Sequence edits to a nanobody directed at the bacterial sulfur reduction protein DsrE

The starting design is a 119-residue nanobody that lays all three CDR loops and part of its framework across a largely helical face of DsrE. All structures and binding changes are computational predictions, unconfirmed by experiment. Residues are numbered sequentially along each chain, not by an antibody scheme.

Target sequence: MNPQVLFIIEGDPRASAKPAEAVRIAAGVGTWKKTDISVYLRDAGVLALSEYADEFVDEDNYTRYFPIVGGFGRPIYVQKDAALLKEVGDSPLKFEEIDDAQLAVLCAQSKYVLRF

Starting design: EVQLLESGGGEVQPGGSLRLSCAASGFTIGDYLLSWYRQAPGKQREWVSVIGFGDITSYAESVKGRFTISRDNAKNTLYLQMSSLRAEDTAVYYCAKEDFDEDPGAEYWGQGTLVTVKP

In silico complex, binder last:
């Protein structure tokens, strides 16, 4: 049985390498023995959905690996009504806004929850 | 032990095509992110493409639409189909097994195969 891992990304990709690291790790873990993973973005982390911003720390991780994560057959989840979501524009990644109750269900279903 | 052996390089005219192969041993290629990188003379190694779970792929902008990464899990072999080749594609091409447990980037790669696109 493949474990379910939830990646919670809340760090600002313009100021921190942690969101980029999370994207790389999610792509790798989701590929390794087809481990079932989910990604959830909140706060400034929602900016990771932007189609490239040259100011992102370790921007290559988004270019290389986020398309892999986006193709795992689950939407990328995003904090409902996140203030910075309006700044994302047209994202090439499919995403679904979820509220705190839905996030709580994801957390309860996940064997591991990792925060970035 | 992990081993990767690239082959299929050669000389080609602009607009031509080549298919590169990477025979892998010591691990199951379907379980890992696999990539192609290239290094032109005097340049830093640059990423070309990656393939992951479900054969989901990503490409560098400079090769998108011209190169196709694929794999054959039964043969434990990674491929790069290159078409519409240009002089700037001249480089040594490396396949790589990416390891998510360590520093970013490829953990293992082979000796490379030279692709030369003639003027």
């Amino acid at each position: 049985m493949n474990p379910q891992v939830l990646f919670i990304i809340e760090g600002d990709p313009r100021a921190s390498a942690k969101p980029a690291e999370a994207v790389r790790i999610a792509a790798g873990v989701g590929t390794w023995k087809k481990t079932d993973i989910s990604v959830y973005l909140r706060d400034a982390g929602v900016l990771a959905l932007s189609e490239y911003a040259d100011e992102f720390v370790d921007e290559d991780n988004y270019t290389r690996y986020f398309p892999i994560v986006g193709g795992f057959g689950r939407p990328i989840y995003v904090q409902k009504d996140a203030a910075l979501l309006k700044e994302v524009g047209d994202s090439p990644l499919k995403f679904e806004e979820i509220d705190d109750a839905q996030l709580a269900v994801l957390c309860a279903q996940s064997k591991y929850v990792l925060r970035f | 032990e992990v081993q990767l052996l690239e082959s299929g390089g050669g000389e080609v005219q602009p607009g031509g095509s080549l298919r590169l192969s990477c025979a892998a041993s010591g691990f199951t290629i379907g379980d890992y992110l696999l990539s192609w990188y290239r290094q032109a003379p005097g340049k830093q190694r640059e990423w070309v493409s990656v393939i992951g779970f479900g054969d989901i792929t990503s490409y560098a902008e400079s090769v998108k639409g011209r190169f196709t990464i694929s794999r054959d899990n039964a043969k434990n072999t990674l491929y790069l189909q290159m078409s519409s080749l240009r002089a700037e594609d001249t480089a040594v091409y490396y396949c790589a097994k990416e390891d998510f447990d360590e520093d970013p980037g490829a953990e293992y790669w082979g000796q490379g195969t030279l692709v030369t696109v003639k003027p």

Binder Leu33 and Phe100 cover the target helix around Gly28, while binder Asp31 pairs its backbone with that of target Trp32. CDR2 reaches from target Thr31 to Pro67, Ile68 and Phe72, and framework Trp47 rests against target Arg64. Each round edits the template, the best design so far, which is initially this one.

Round 1 makes S58A and E98D. Binder Ser58 hydrogen-bonds to the backbone of target Thr63 and Arg64, and binder Glu98 to target Tyr65. Predicted affinity declines from the template. The aspartate keeps the Tyr65 bond and adds a salt bridge with target Arg24, but this may not repay the loss of the serine's hydroxyl bonds.

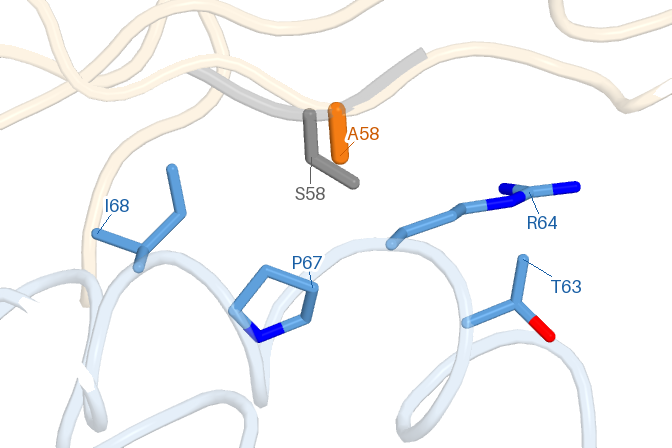
S58A beside target Thr63, Arg64 and Pro67, with the old side chain gray, the new one orange and target residues blue. Only one of the repeated predictions is pictured each time, with dashes for its possible hydrogen bonds; the discussion ignores those that don't recur across predictions.

Round 2 combines Y32M and F53L, replacing rings that lie against target Trp32 and against target Thr31, Lys34 and Phe72, respectively. The model suggests a poorer binder. No reliable pose emerges, so lost aromatic packing is only a possible cause.

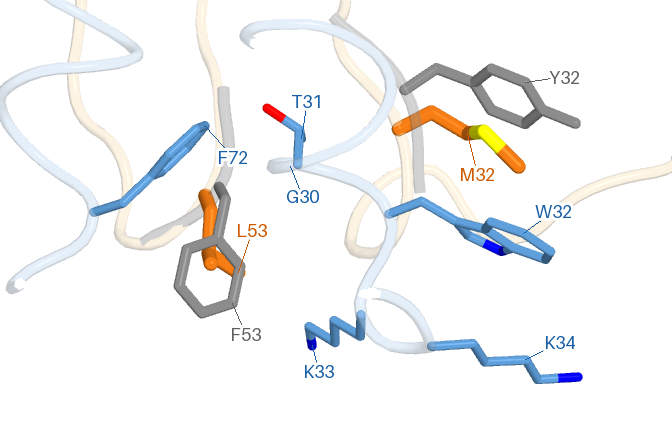
Y32M and F53L near target Thr31, Trp32, Lys34 and Phe72.

Round 3 pairs L33T with F53W. The leucine covers target Ala27, Gly28, Thr31 and Tyr65, and the phenylalanine also meets Thr31. The variant is predicted to lose much affinity. Its placement is uncertain, but threonine may be too short and polar for the leucine's patch.

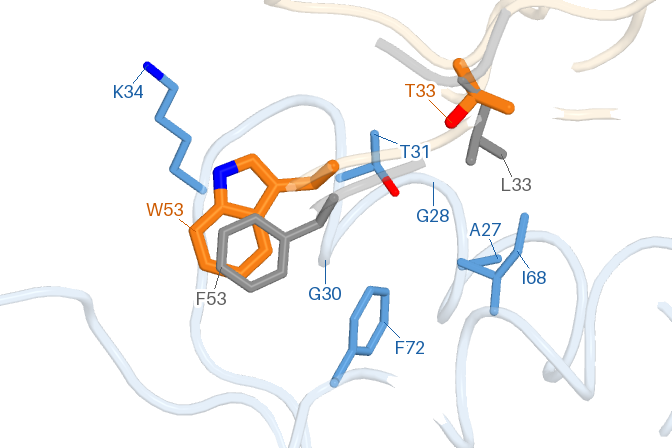
L33T and F53W near target Ala27, Gly28, Thr31 and Phe72.

Round 4 makes L33Q at that same leucine, and P104M at a proline that grazes target Arg24. The computed verdict is that binding is destabilized. Glutamine bonds to the backbone of target Gly28 but leaves Thr31, while methionine reaches target Arg24 and Ile25. Burying a polar amide may cost more than these contacts return.

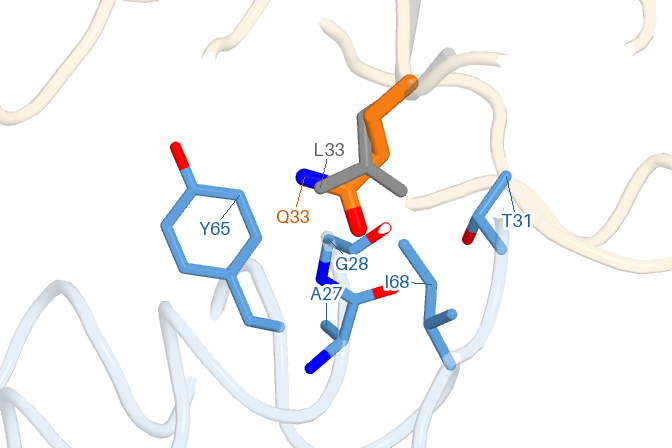
L33Q against target Ala27, Gly28, Thr31 and Tyr65.

Round 5 introduces E98W and E102G. The first glutamate bonds to target Tyr65, and the second has no lasting partner. The pair appears inconsequential for predicted binding, and the template stays. Tryptophan lies on target Arg24, Ile25 and Gly28, perhaps offsetting the lost bond with new packing.

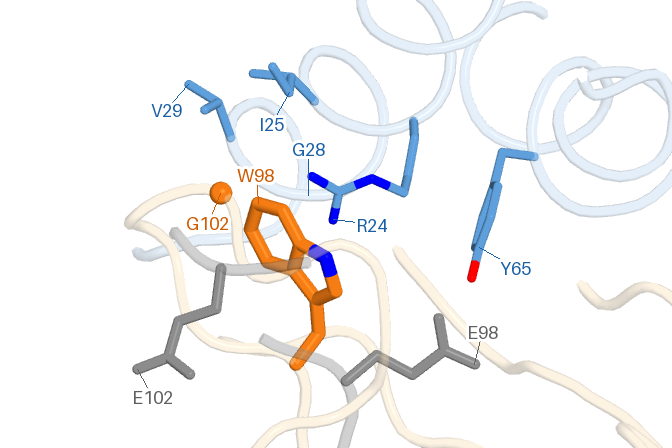
E98W and E102G near target Arg24, Ile25, Gly28 and Tyr65.

Round 6 makes T57V, at a threonine that skims target Ile68, and S58M, at the serine bonded to the target backbone. Predicted affinity falls steeply. No dependable pose results, though methionine plausibly crowds a site where it cannot replace the hydroxyl's bonds.

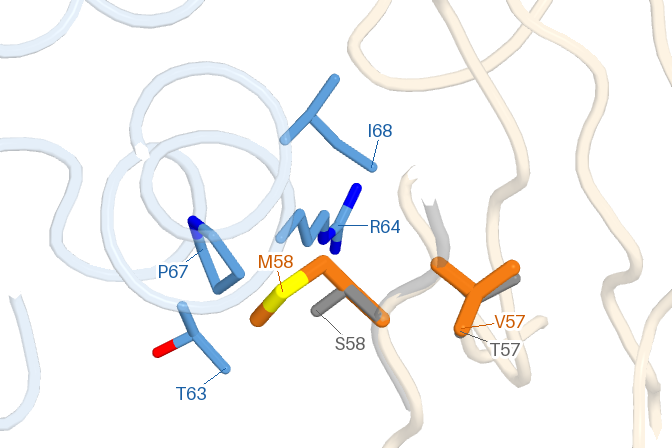
T57V and S58M, laid onto the earlier design's pose, near target Thr63, Arg64, Pro67 and Ile68.

Round 7 combines F53W, at the ring contacting target Thr31, Lys34 and Phe72, with E102K, at the unpartnered glutamate. The model suggests a better binder, which becomes the template. Tryptophan keeps the same partners, and the lysine residue gains a backbone hydrogen bond to target Arg24. A broader ring or less negative charge near that arginine could each help. The result also points toward L33T as the liability in round 3.

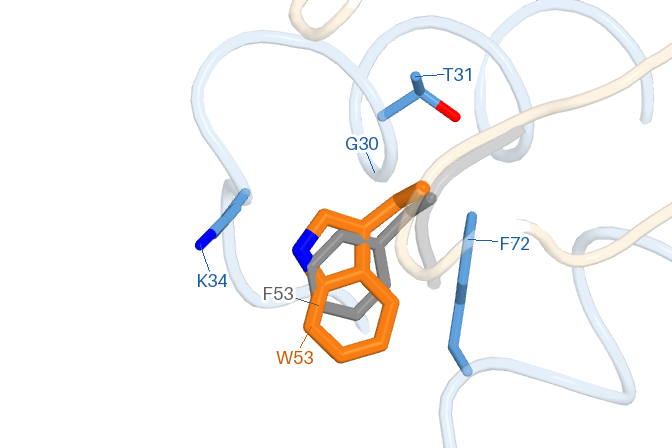
F53W against target Gly30, Thr31, Lys34 and Phe72.

Round 8 makes G52Y, at a glycine just within reach of target Thr31 and Ile68, and K102E, at the residue now bonded to target Arg24. The variant is predicted to lose affinity heavily. Its pose is unresolved, but there may be no room for a ring in place of glycine.

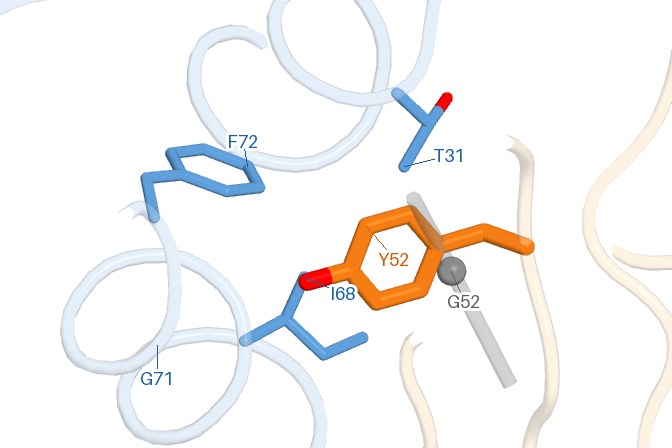
G52Y among target Thr31, Ile68, Gly71 and Phe72.

Round 9 pairs L33E, over target Ala27 and Gly28, with K102Y, beside target Arg24. The computed verdict is strong destabilization. No trustworthy pose is available, although a buried carboxylate would probably suit the leucine's patch poorly.

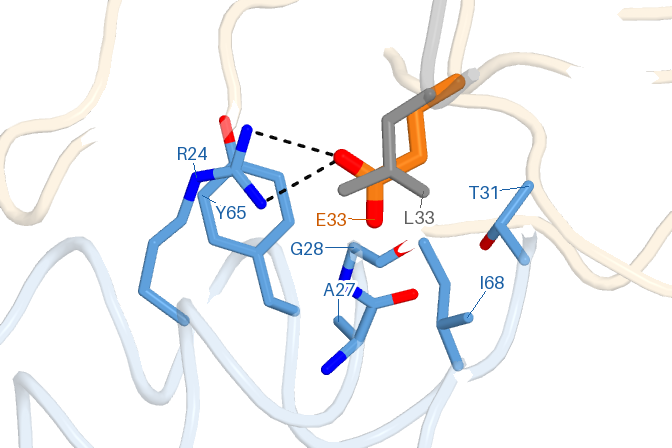
L33E near target Ala27, Gly28, Thr31 and Tyr65.

Round 10 introduces V50Y and E98L, where valine touches target Ile68 and glutamate bonds to target Tyr65. The pair appears highly detrimental to predicted binding. The complex cannot be placed reliably; a rigid ring may crowd the helix, and leucine cannot supply the bond.

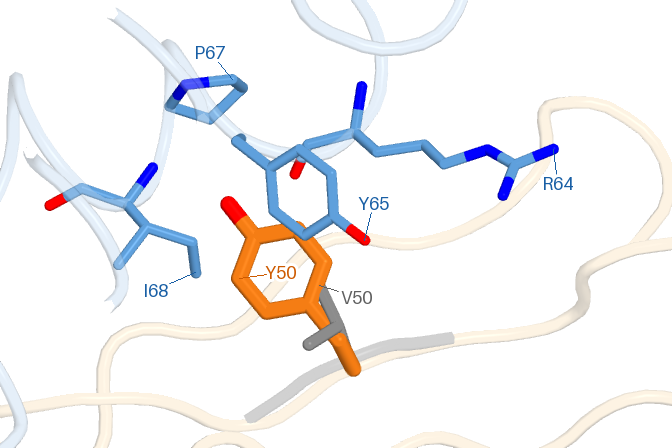
V50Y, laid onto the earlier design's pose, near target Arg64, Tyr65 and Ile68.

Round 11 makes L34M, at a leucine with no persistent target contact, and T57A, at the threonine skimming target Ile68. Predicted affinity improves, and both edits enter the template. Neither new residue holds the target, though binder Leu33 gains target Ile68 and binder Ile56 loses target Phe72. These shifts do not clearly explain the gain.

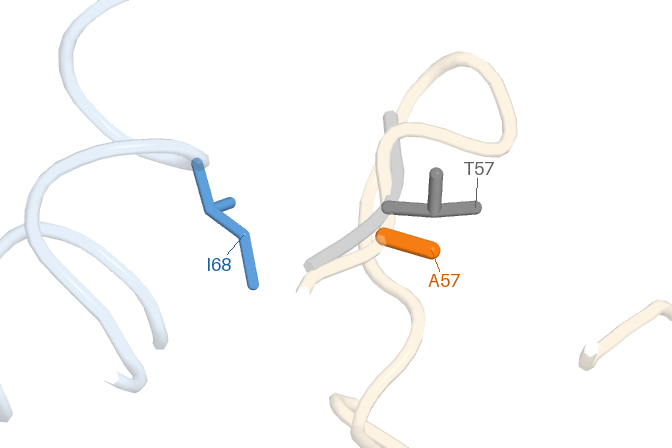
T57A beside target Ile68.

Round 12 combines E98T and K102Y, at residues bonded to target Tyr65 and Arg24, respectively. A poorer binder is expected. Threonine only brushes Tyr65 and the new tyrosine finds no regular partner, so the lost hydrogen bonds are a plausible cause.

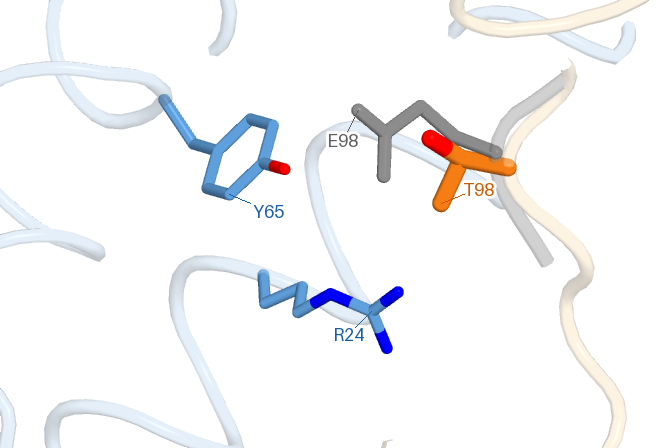
E98T near target Arg24 and Tyr65.

Round 13 makes I29F and G30E in CDR1, where isoleucine has no sustained target contact and glycine grazes target Thr31. The variant is predicted to gain substantial affinity and becomes the template. The new residues engage the target no more than the old ones, but other contacts shift. Binder Asp31 adds a bond to the backbone of target Lys33, and binder Trp53 trades its bond with target Thr31 for one to the backbone of target Gly30. Binder Ile56 regains target Phe72, while binder Tyr32 and Leu33 leave target Trp32 and Ile68, respectively. The pair may act by reseating the loop.

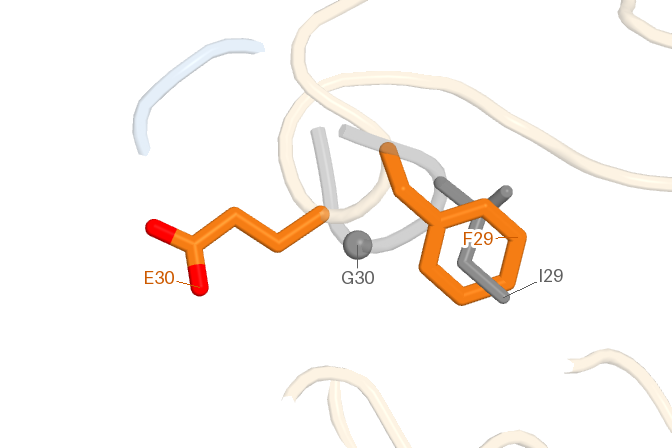
I29F and G30E, with no target residue close enough to be drawn.

Round 14 pairs F29I, which is away from the target surface, with K102Y, at the bond to target Arg24. The computed verdict is that binding is destabilized. That bond disappears, as do those from binder Trp53 to target Gly30 and from binder Ser58 to target Thr63. Both a direct loss and altered loop seating may contribute.

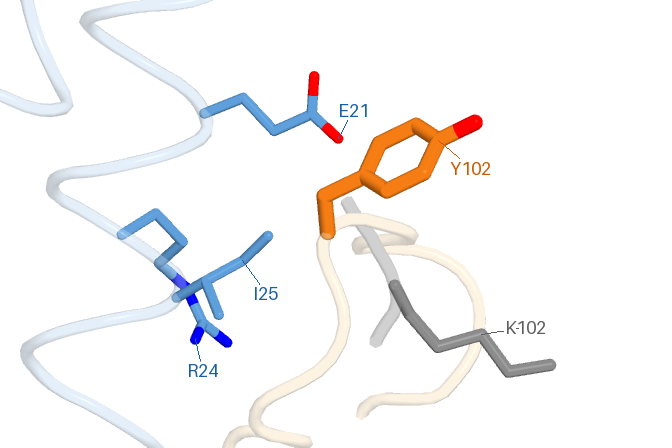
K102Y near target Glu21, Arg24 and Ile25.

Round 15 introduces S58V, at the serine bonded to target Thr63 and Arg64, and D99N, at an aspartate that brushes target Arg24. The pair appears detrimental to predicted binding. The asparagine residue gains a backbone bond to Arg24, while valine retains only packing against target Pro67 and Ile68, again suggesting that the hydroxyl matters.

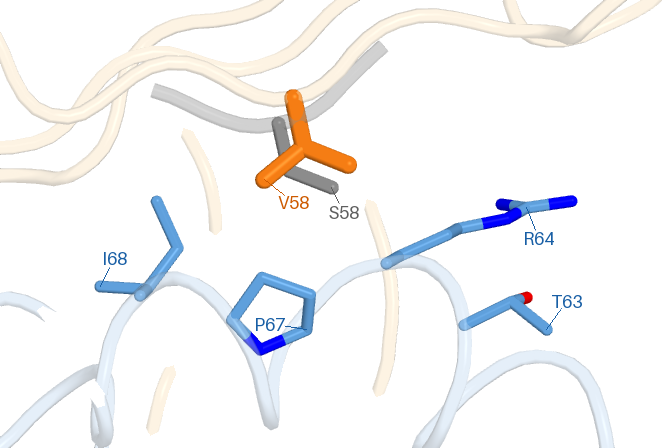
S58V beside target Thr63, Arg64, Pro67 and Ile68.

Round 16 makes G52Y and S58Y, at small residues that both lie next to target Ile68. Predicted affinity drops sharply. No pose is secure, but the rings probably prevent CDR2 from approaching the helix closely.

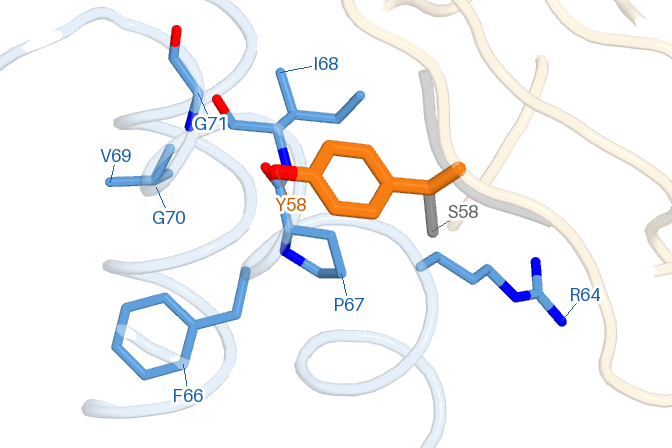
S58Y, laid onto the earlier design's pose, near target Arg64, Pro67 and Ile68.

Round 17 combines E30D, at a glancing contact with target Thr31, and S58D, at the serine facing the target backbone. The model suggests a much poorer binder. The geometry is uncertain, though a charged aspartate could not donate hydrogen bonds to backbone carbonyls as serine can.

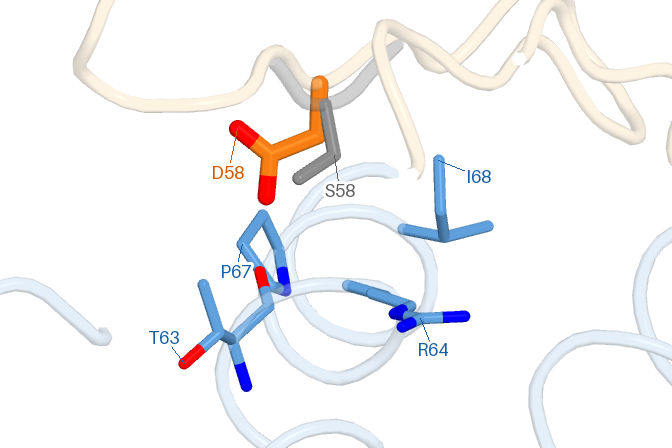
S58D, laid onto the earlier design's pose, near target Thr63, Arg64 and Pro67.

Round 18 makes D31N, where aspartate engages target Trp32 and Lys33, and V50M, where valine meets target Ile68. The variant is predicted to keep about the same affinity and is not carried forward. Asparagine preserves the loop contacts, suggesting that the charge is dispensable. Methionine adds packing with target Arg64 and Tyr65, perhaps offset by lost bonds from binder Ser58 and Glu98 to target Thr63 and Tyr65.

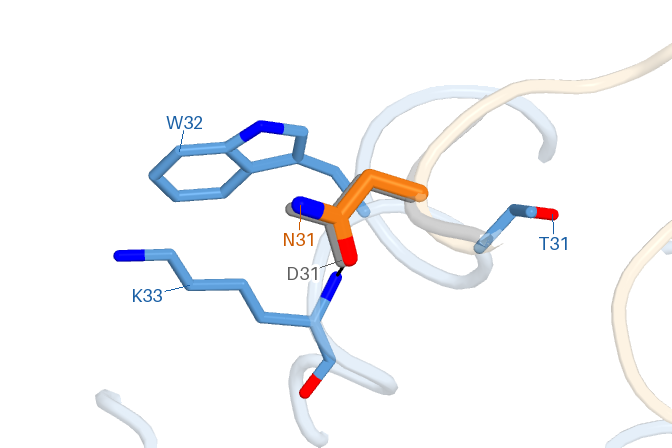
D31N beside target Thr31, Trp32 and Lys33.

Round 19 pairs F29I, at the noncontacting phenylalanine, with W53F, at the tryptophan bonded to target Gly30. The computed verdict is weaker binding. The smaller ring at position 53 keeps its packing partners, but a backbone bond to target Thr31 replaces the Gly30 bond. Binder Glu30 gains a salt bridge with target Lys34, yet binder Ile56 and Ser58 shed contacts, suggesting a looser CDR2 fit.

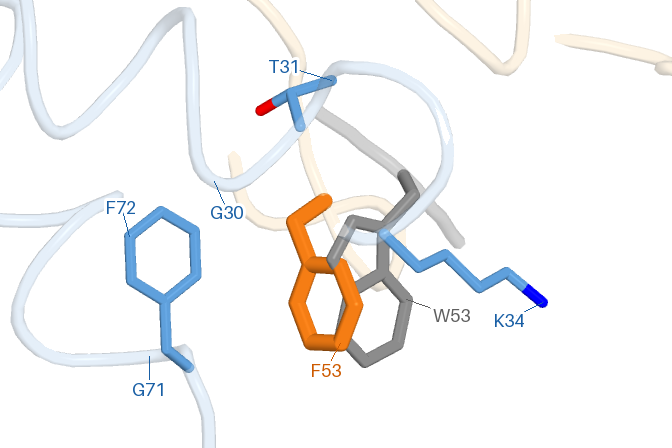
W53F against target Gly30, Thr31, Lys34 and Phe72.

The best design is the round 13 template, carrying I29F, G30E, L34M, F53W, T57A and E102K. It is predicted to bind far better than the start, with a confidently modelled interface.

Final design: EVQLLESGGGEVQPGGSLRLSCAASGFTFEDYLMSWYRQAPGKQREWVSVIGWGDIASYAESVKGRFTISRDNAKNTLYLQMSSLRAEDTAVYYCAKEDFDKDPGAEYWGQGTLVTVKP

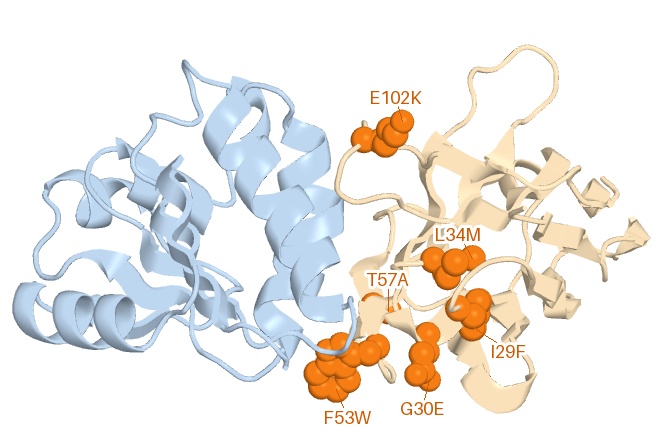
The final complex, with the target pale blue, the binder pale orange and side chains that differ from the start as orange spheres.

The predictions favor a binder that covers the DsrE helices with nonpolar side chains: Leu33 over target Ala27 and Gly28, Phe100 over target Val29 and Trp32, Val50 and Ile56 against target Ile68, and a large aromatic at position 53 against target Thr31 and Phe72. Around these, they favor hydrogen bonds from binder Ser58 to the backbone of target Thr63 and Arg64, from aspartate or asparagine at position 31 to the target's Trp32 loop, from binder Glu98 to target Tyr65, and from the backbone of binder Phe100 and Lys102 to target Arg24. Framework Tyr37 and Trp47 hold target Arg64.

The binder pairs Phe29 with Glu30 and Met34 with Ala57 are favored despite little direct contact, although paired edits leave individual contributions unresolved. The predictions argue against polar residues at binder position 33, replacing Ser58, and tyrosine at positions 50, 52 or 102.